# Mutating a minibinder against a bacterial phosphoesterase

The target is a bacterial phosphoesterase.

Target sequence: MSSKKILVLSDSHGHLGFIADILKIELDNVDMVVHLGDAWFDMKPFIRQIKEKQKEIMMIRGNIDEMRGDPNTPFIPEVENIEINQKKIMLTHGHLFEVHNNIEKLKFAAFSNGSKIVLFGHTHQPMAKEMNGILFFNPGAVEDGIYAIISVGESTSYKHFKLKNLI

Starting minibinder sequence: PIKASLSKEDYDELIRIIYSGDEEALKEFGREKFGVPDEYYVNASYRPDKGRITLSGLRLVDGEYRYVTYYIYKQ

Folding the sequences together gives this model.
Amino acid sequence: MSSKKILVLSDSHGHLGFIADILKIELDNVDMVVHLGDAWFDMKPFIRQIKEKQKEIMMIRGNIDEMRGDPNTPFIPEVENIEINQKKIMLTHGHLFEVHNNIEKLKFAAFSNGSKIVLFGHTHQPMAKEMNGILFFNPGAVEDGIYAIISVGESTSYKHFKLKNLI
Amino acid sequence: PIKASLSKEDYDELIRIIYSGDEEALKEFGREKFGVPDEYYVNASYRPDKGRITLSGLRLVDGEYRYVTYYIYKQ
């Protein structure tokens, strides 16, 4: 079974230039792009480019997305699950699990769901912590120039990155 | 990002546009207040926790199309 590389973005908060710079650097290097919310609609101008390069894209609804009247937001999931190499991966923004307080509700949901990896955002804090056989992973905030790549195969590897020269 | 300011009236109007989800109104605002061309995508995010609005629009800079970001403050 081959690995899949995922570009993980979250919390861009209107910083389209940072998203554009990240894609210029990383899109050719990954199989899939995930945006964990706040805001999914920041990805709108990039969806075609990603698909034309034969890359998958998934977008998750964050709390800011729910406050805005975009007619497509109801079609963007709050929680999504994918499976890579027999590992169930839970995707969520995290606000529904109150992760700004602590991750206990998210841990319970992930355990109950049978997840091996949880990708979440909201806190703007990069995180990679394994607890009870589950990897809890936050890419940090694109508005801070921070993003991540995770490779999911027989083993899982990851790295956080920061854009240089933020303007 | 480029720092900018708006009158209280224009700032409050931009917030209303952002919450409305009206993309055409946002484009018109970007054109009139920031010179973002009509045909280019404009997006904005209200950040009350930072006391600003973040607005991005696509512009031609030195022969290359690039997103330009404004941090907009209330006067």
């Amino acid at each position: 079974m081959s690995s899949k590389k995922i570009l993980v973005l979250s919390d861009s908060h209107g910083h389209l230039g940072f998203i554009a710079d990240i894609l210029k650097i990383e899109l050719d290097n990954v199989d899939m792009v995930v945006h964990l919310g706040d805001a999914w609609f920041d990805m709108k101008p990039f969806i075609r480019q990603i698909k034309e390069k034969q890359k998958e894209i998934m977008m998750i609804r964050g709390n800011i997305d729910e406050m805005r009247g975009d007619p497509n937001t109801p079609f963007i999931p709050e929680v999504e699950n994918i499976e890579i190499n027999q590992k169930k991966i839970m995707l969520t923004h995290g606000h529904l699990f109150e992760v700004h307080n602590n991750i206990e509700k998210l841990k319970f949901a992930a355990f109950s769901n049978g997840s091996k990896i949880v990708l979440f955002g909201h806190t703007h804090q990069p995180m990679a912590k394994e607890m009870n056989g589950i990897l809890f992973f936050n890419p940090g905030a694109v508005e801070d120039g921070i993003y991540a790549i995770i490779s999911v195969g027989e083993s899982t590897s990851y790295k956080h990155f920061k854009l240089k020269n933020l303007i | 990002p480029i720092k900018a300011s708006l009158s209280k009236e224009d700032y409050d109007e931009l917030i209303r546009i952002i919450y409305s989800g009206d993309e055409e109104a946002l484009k018109e605002f970007g054109r009139e207040k920031f010179g973002v061309p009509d045909e280019y995508y404009v997006n904005a995010s209200y950040r009350p926790d930072k006391g600003r609005i973040t607005l991005s629009g696509l512009r031609l800079v030195d022969g290359e199309y690039r997103y330009v970001t404004y941090y907009i403050y209330k006067q």

All structures here were predicted, and each mutation's effect was worked out by comparing modelled interfaces, so nothing was measured.

## 1. Y19K and S45M

Together, Y19K and S45M were predicted to destabilize the complex. In the binder's first helix, Y19 had rested against the target's M67. Lysine gave up that contact and made a backbone-to-backbone hydrogen bond with the target's G69. On the second strand, S45 had touched the target's H13, and the longer methionine also reached A39, F41 and I64.

That extra reach came with a loss nearby, as the binder's T54 slipped off the target's H15. Either mutation could have been responsible for the decline, and the starting design remained the parent sequence.

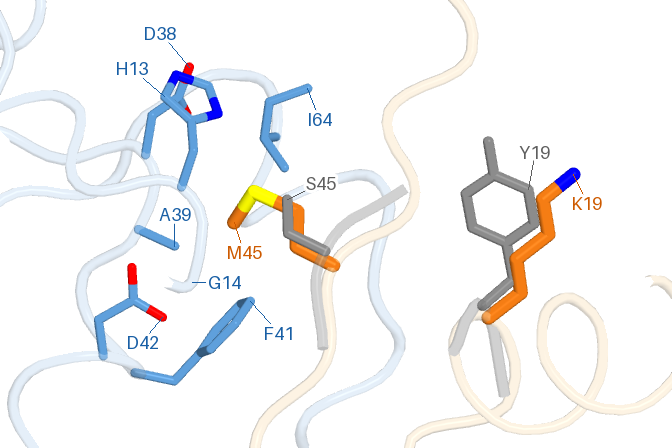
S45M and Y19K, with target residues including H13, A39, F41 and I64; old side chains are gray, new ones orange and target residues blue. In every panel, a dashed line is a polar contact in that particular model; the text follows the consensus of the predictions, so the two can differ.

## 2. Y41R and A44L

In the predictions, Y41R with A44L appeared to compromise binding severely. Both positions lie on the binder's second strand. Y41 had lain against the target's L16 and P45, while the backbone of A44 had hydrogen-bonded to the target's R68.

The variant could not be placed on the target with any confidence, so there were no new contacts to interpret. Arginine may be a poor substitute for a ring on that nonpolar patch, or leucine may have crowded a close backbone approach. The pair was dropped.

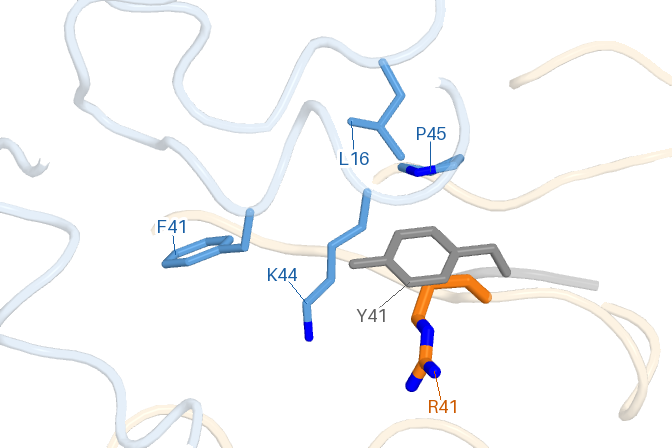
Y41R, with the target's L16, F41, K44 and P45.

## 3. S45Y and R47N

S45Y and R47N made the binder a worse predicted partner for the target. Tyrosine at 45 hydrogen-bonded to the target's H13 and nestled against H13, G14, A39 and I64. Further along the same strand, R47 had leaned on H13 and formed a salt bridge with the target's E143. The shorter, neutral asparagine only grazed them.

The binder's K50 picked up a salt bridge to E143, but the variant still fell short. Losing the arginine was a plausible cause, though the tyrosine could also have contributed. Neither mutation was kept.

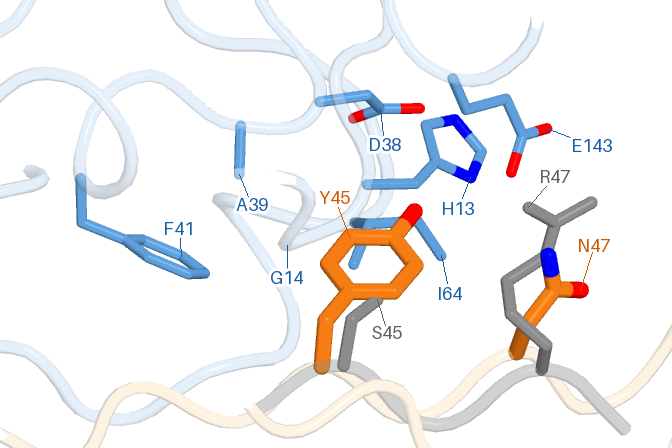
S45Y and R47N, with target residues including H13, G14, A39, I64 and E143.

## 4. N43S

With N43S, the modelled association with the target seemed to improve. On the binder's second strand, N43 had touched the target's L16 and hydrogen-bonded to both D42 and R68. Serine preserved the L16 contact and the bond to D42, but let go of R68.

Giving up a hydrogen bond does not in itself explain a gain. One possibility is that the small hydroxyl satisfied D42 while letting the strand settle more comfortably against the target. N43S became part of the parent sequence.

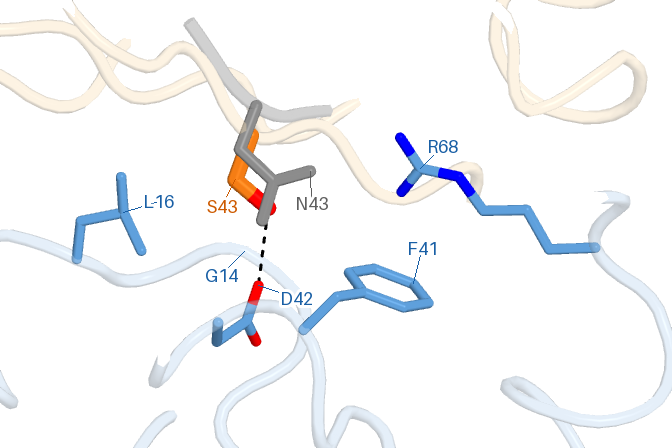
N43S, with the target's G14, L16, F41, D42 and R68.

## 5. K50E

What K50E did, basically, was reduce predicted binding. K50, in a binder loop, had only brushed the target's E143. Glutamate put a negative charge beside that acidic side chain, which probably introduced repulsion.

Elsewhere, the binder's R52 formed a salt bridge with E143, and its Y67 lost touch with the target's P45. Even a position with little direct contact can apparently be sensitive to charge. K50 stayed.

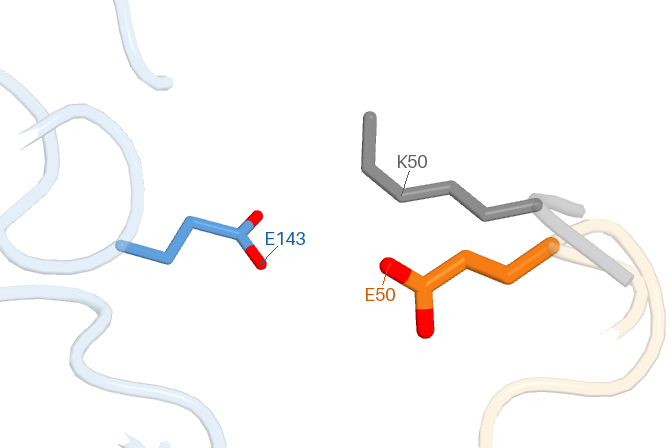
K50E, with the target's E143.

## 6. R47L

The computed outcome of R47L was a less stable complex. Leucine fitted against the target's H13 and I64, but could not reproduce the arginine's salt bridge to E143. The binder's R52 again paired with that glutamate.

This single mutation showed that position 47 mattered in its own right. Neither nonpolar contact nor a salt bridge from another position seemed to compensate, suggesting that this spot suits a long, positive side chain. R47 was retained.

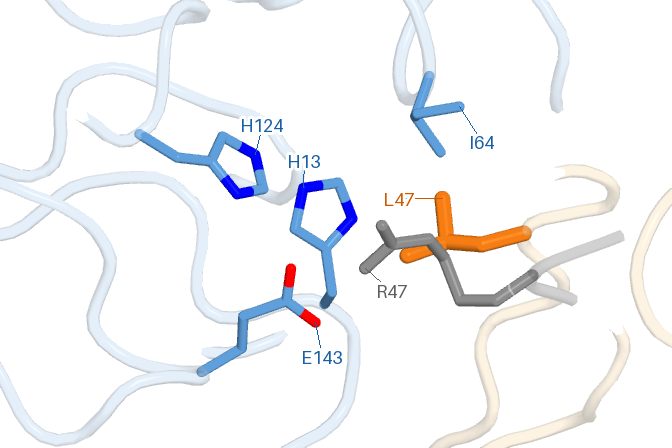
R47L, with the target's H13, I64, H124 and E143.

## 7. R47Y and Y67V

Going by the models, R47Y with Y67V appeared to weaken binding sharply. Tyrosine at 47 lay against the target's H13 and hydrogen-bonded to the backbone of H13 and G14, at the expense of the E143 salt bridge. On the binder's fourth strand, Y67 had covered the target's L16, P45 and F46, whereas the small valine reached only G17.

The binder's L58 moved onto L16 and P45, and R52 paired with E143. However, its Y41 and S56 lost their hydrogen bonds to the target backbone at F41 and L16, respectively. Removing a charge pair and a broad aromatic contact together was probably too much to absorb, and both mutations were discarded.

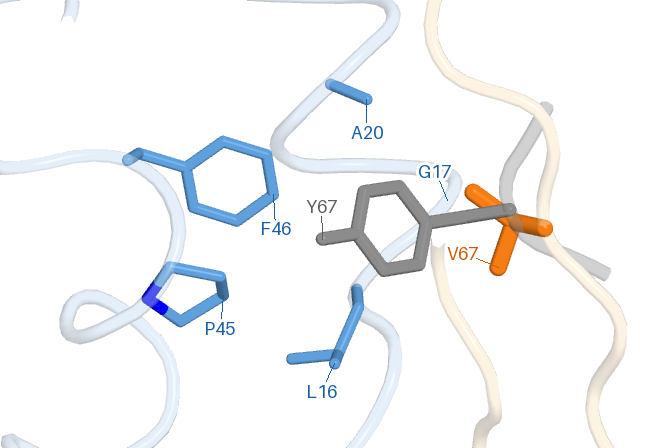
Y67V, with the target's L16, G17, A20, P45 and F46.

## 8. Y41W

Y41W was expected to make the binder hold the target less well. In the parent sequence, the binder's Y41 sat against the target's L16, K44 and P45 and hydrogen-bonded to the backbone of the target's F41. Tryptophan made no lasting contact with the target.

Being aromatic was evidently not enough. The site seems to suit tyrosine's particular combination of ring size and terminal hydroxyl, which would also fit the result with arginine in variant 2. Y41 stayed.

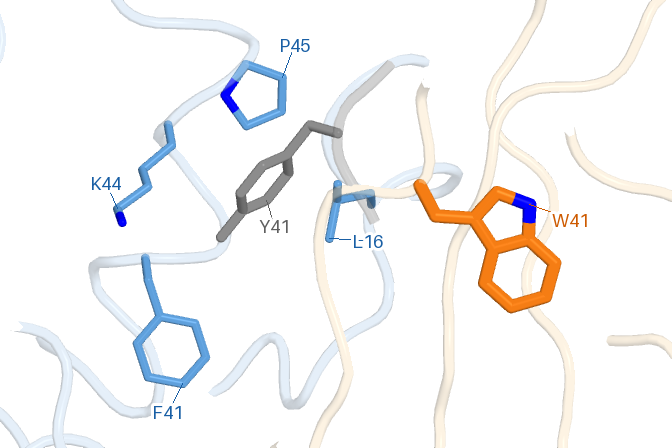
Y41W, with the target's L16, F41, K44 and P45.

## 9. L26R

With L26R, the predicted association seemed to deteriorate dramatically. L26, in the binder's second helix, had made only glancing contact with the target's R68. The mutation placed another arginine close to it.

Repulsion between the positive charges was the likeliest explanation, especially since R68 also served as a hydrogen-bond partner for the binder's backbone. Replacing a leucine may have disturbed the binder's own packing too. The mutation was not kept.

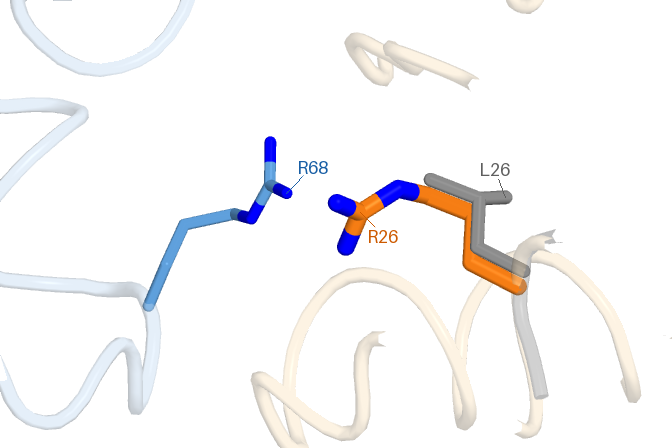
L26R, with the target's R68.

## 10. Y19V and L26K

The net effect of Y19V and L26K was a large drop in predicted binding. The binder's Y19 had made a backbone hydrogen bond with the target's G69, and valine had no consistent contact at all. Lysine at 26, like arginine before it, brought a positive charge near the target's R68.

The losses spread. The binder's E23 lost its salt bridge to the target's K44, Y41 came off that same lysine, and S56 lost its bond to the target's L16 backbone. The binder's R52 gained a salt bridge to E143. The result fitted an aversion to positive charge at 26, although Y19V may have shared the blame. The parent sequence was unchanged.

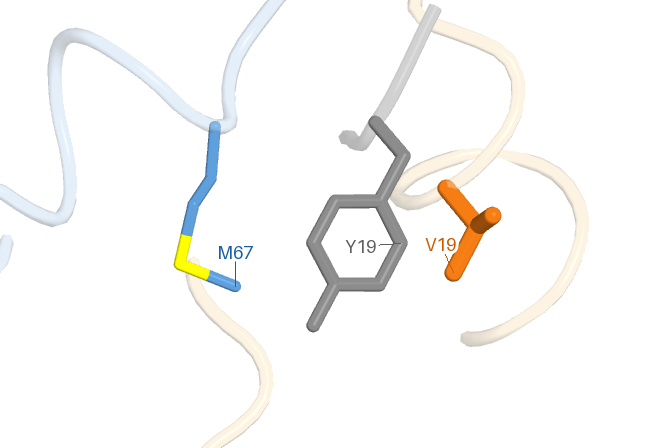
Y19V, with the target's M67.

## 11. S45Y and S56Y

Combining S45Y and S56Y strongly destabilized the modelled complex. Tyrosine at 45 again hydrogen-bonded to the target's H13 and touched H13, G14 and I64. On the third strand, S56 had hydrogen-bonded to the target backbone at G14 and L16. Its replacement lay across H15, L16 and G17 without those bonds.

The binder shifted on the target. Its L58 met the target's P45 and F46, and its E64 paired with K24. Meanwhile, its Y41 lost both the bond to the F41 backbone and the contact with K44, and its S43 lost the bond to D42. The bulky rings probably pushed the sheet out of its close fit, and neither was carried forward.

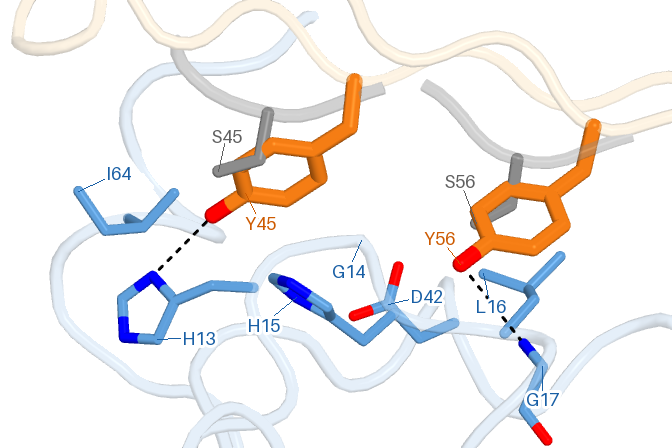
S56Y and S45Y, with target residues including H13, G14, H15, L16, G17 and I64.

## 12. L60E and Y65F

According to the predictions, L60E with Y65F appeared to boost binding. Position 60 is on the binder's third strand and position 65 on its fourth. Neither made sustained contact with the target, before or after mutation.

The contacts therefore did not explain the gain. An indirect effect on the shape of the sheet was possible, but could not be assigned to either mutation. Both joined N43S in the parent sequence.

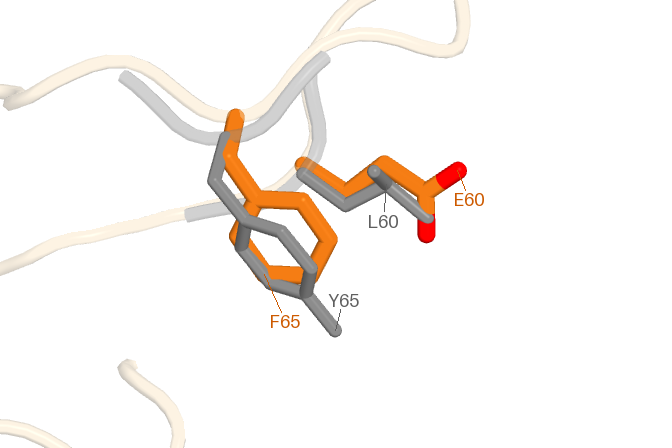
L60E and Y65F, with no target residue near enough to be drawn.

## 13. E23W and S43Y

E23W and S43Y left the binder with much worse predicted binding. In the second helix, E23 had formed a salt bridge with the target's K44, despite also lying near the acidic D70. The binder's S43 had touched the target's L16 and hydrogen-bonded to D42.

With large aromatics at both positions, no reliable binding pose emerged. Crowding at 43 would fit the earlier preference for serine over asparagine, but removing the glutamate could also have mattered. The pair was dropped.

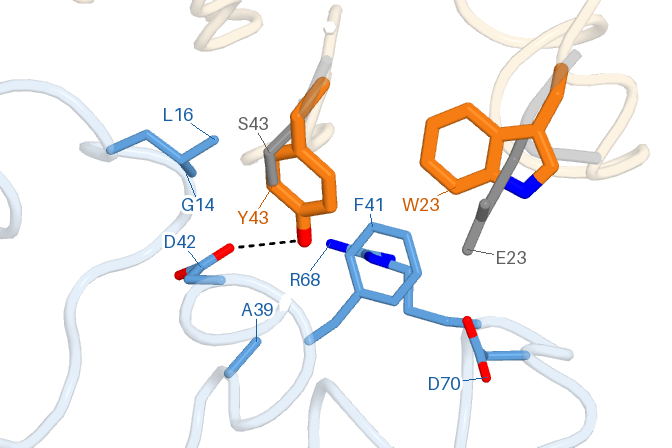
S43Y and E23W, with target residues including L16, D42, R68 and D70.

## 14. S20A and S43A

With S20A and S43A, the computed association seemed to weaken. Position 20, in the binder's first helix, only skimmed the target's G69 as either serine or alanine. At 43, alanine kept the contact with the target's L16 but had no hydroxyl to offer D42.

That missing hydrogen bond was the most obvious explanation, though S20A was never tested alone. Position 43 seemed to need polarity as well as small size. Both serines stayed.

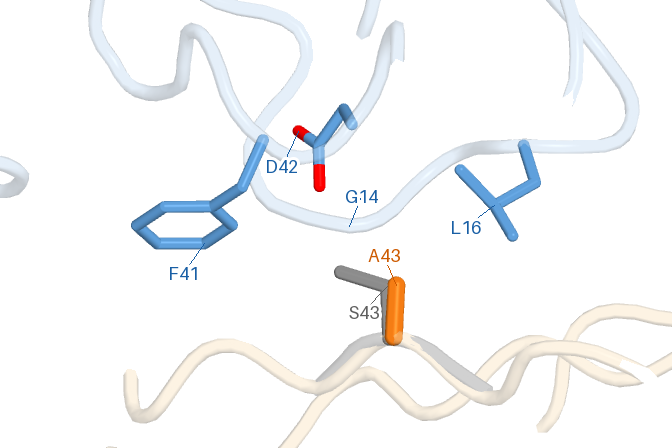
S43A, with the target's G14, L16, F41 and D42.

## 15. Y11F and G30A

Put simply, Y11F and G30A boosted predicted binding. They sit in the binder's first and second helices, and neither position had a persistent target contact before or after. Even so, the interface rearranged. The binder's R52 formed a salt bridge with the target's E143, its L58 settled on L16 and P45, and its Y67 left L16 and F46.

Alanine generally favors a helix more than glycine does, and phenylalanine is more hydrophobic than tyrosine, so the pair may have firmed up the fold. Similar contact changes had appeared in weaker variants, so they could not account for the gain alone. Both mutations were kept.

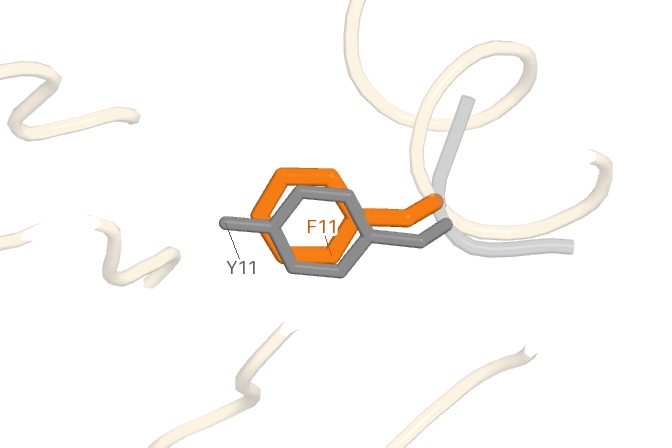
Y11F, with no target residue near enough to be drawn.

## What the predictions favor

The best design was variant 15, carrying Y11F, G30A, N43S, L60E and Y65F. Its predicted binding was far better than that of the starting design, and its interface was modelled with confidence.

Final sequence: PIKASLSKEDFDELIRIIYSGDEEALKEFAREKFGVPDEYYVSASYRPDKGRITLSGLREVDGEFRYVTYYIYKQ

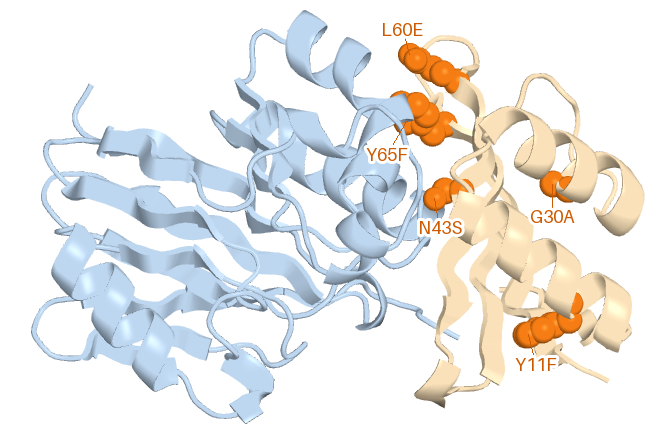
The final complex, with the target in pale blue, the binder in pale orange and the side chains that differ from the start as orange spheres.

At the center of the interface, the predictions favored a close fit between the binder's sheet and the target's H13 to L16 loop and helix start. That meant a small hydroxyl at binder position 43 for the target's D42, and tyrosine at 41 to cover L16, K44 and P45 while bonding to the F41 backbone. Serines at 45 and 56 also looked preferable, although their bulkier replacements were only tested in pairs.

Beside this, the target offered a nonpolar surface for larger side chains. In the final model, the binder's L58 covered L16, P45 and F46. Its F65, which had no regular contact when introduced, lay against A20, F46 and Q49. Its Y67 and Y71 combined ring contacts with hydrogen bonds to the target's D21 and H15, respectively.

Around the edges, the models favored complementary charges: binder R47, joined by R52, for the target's E143, binder E23 for K44, and binder E64 for K24. The binder's I18, Y19 and A44 held the target's M67 to G69 stretch, partly through backbone hydrogen bonds.

The predictions argued against an acid at binder position 50, a positive charge at 26, the loss of R47 or Y41, and added bulk at the closely fitted serines. Extra contacts often accompanied weaker predicted binding, while mutations with no direct contact were worth trying once the central interactions were in place.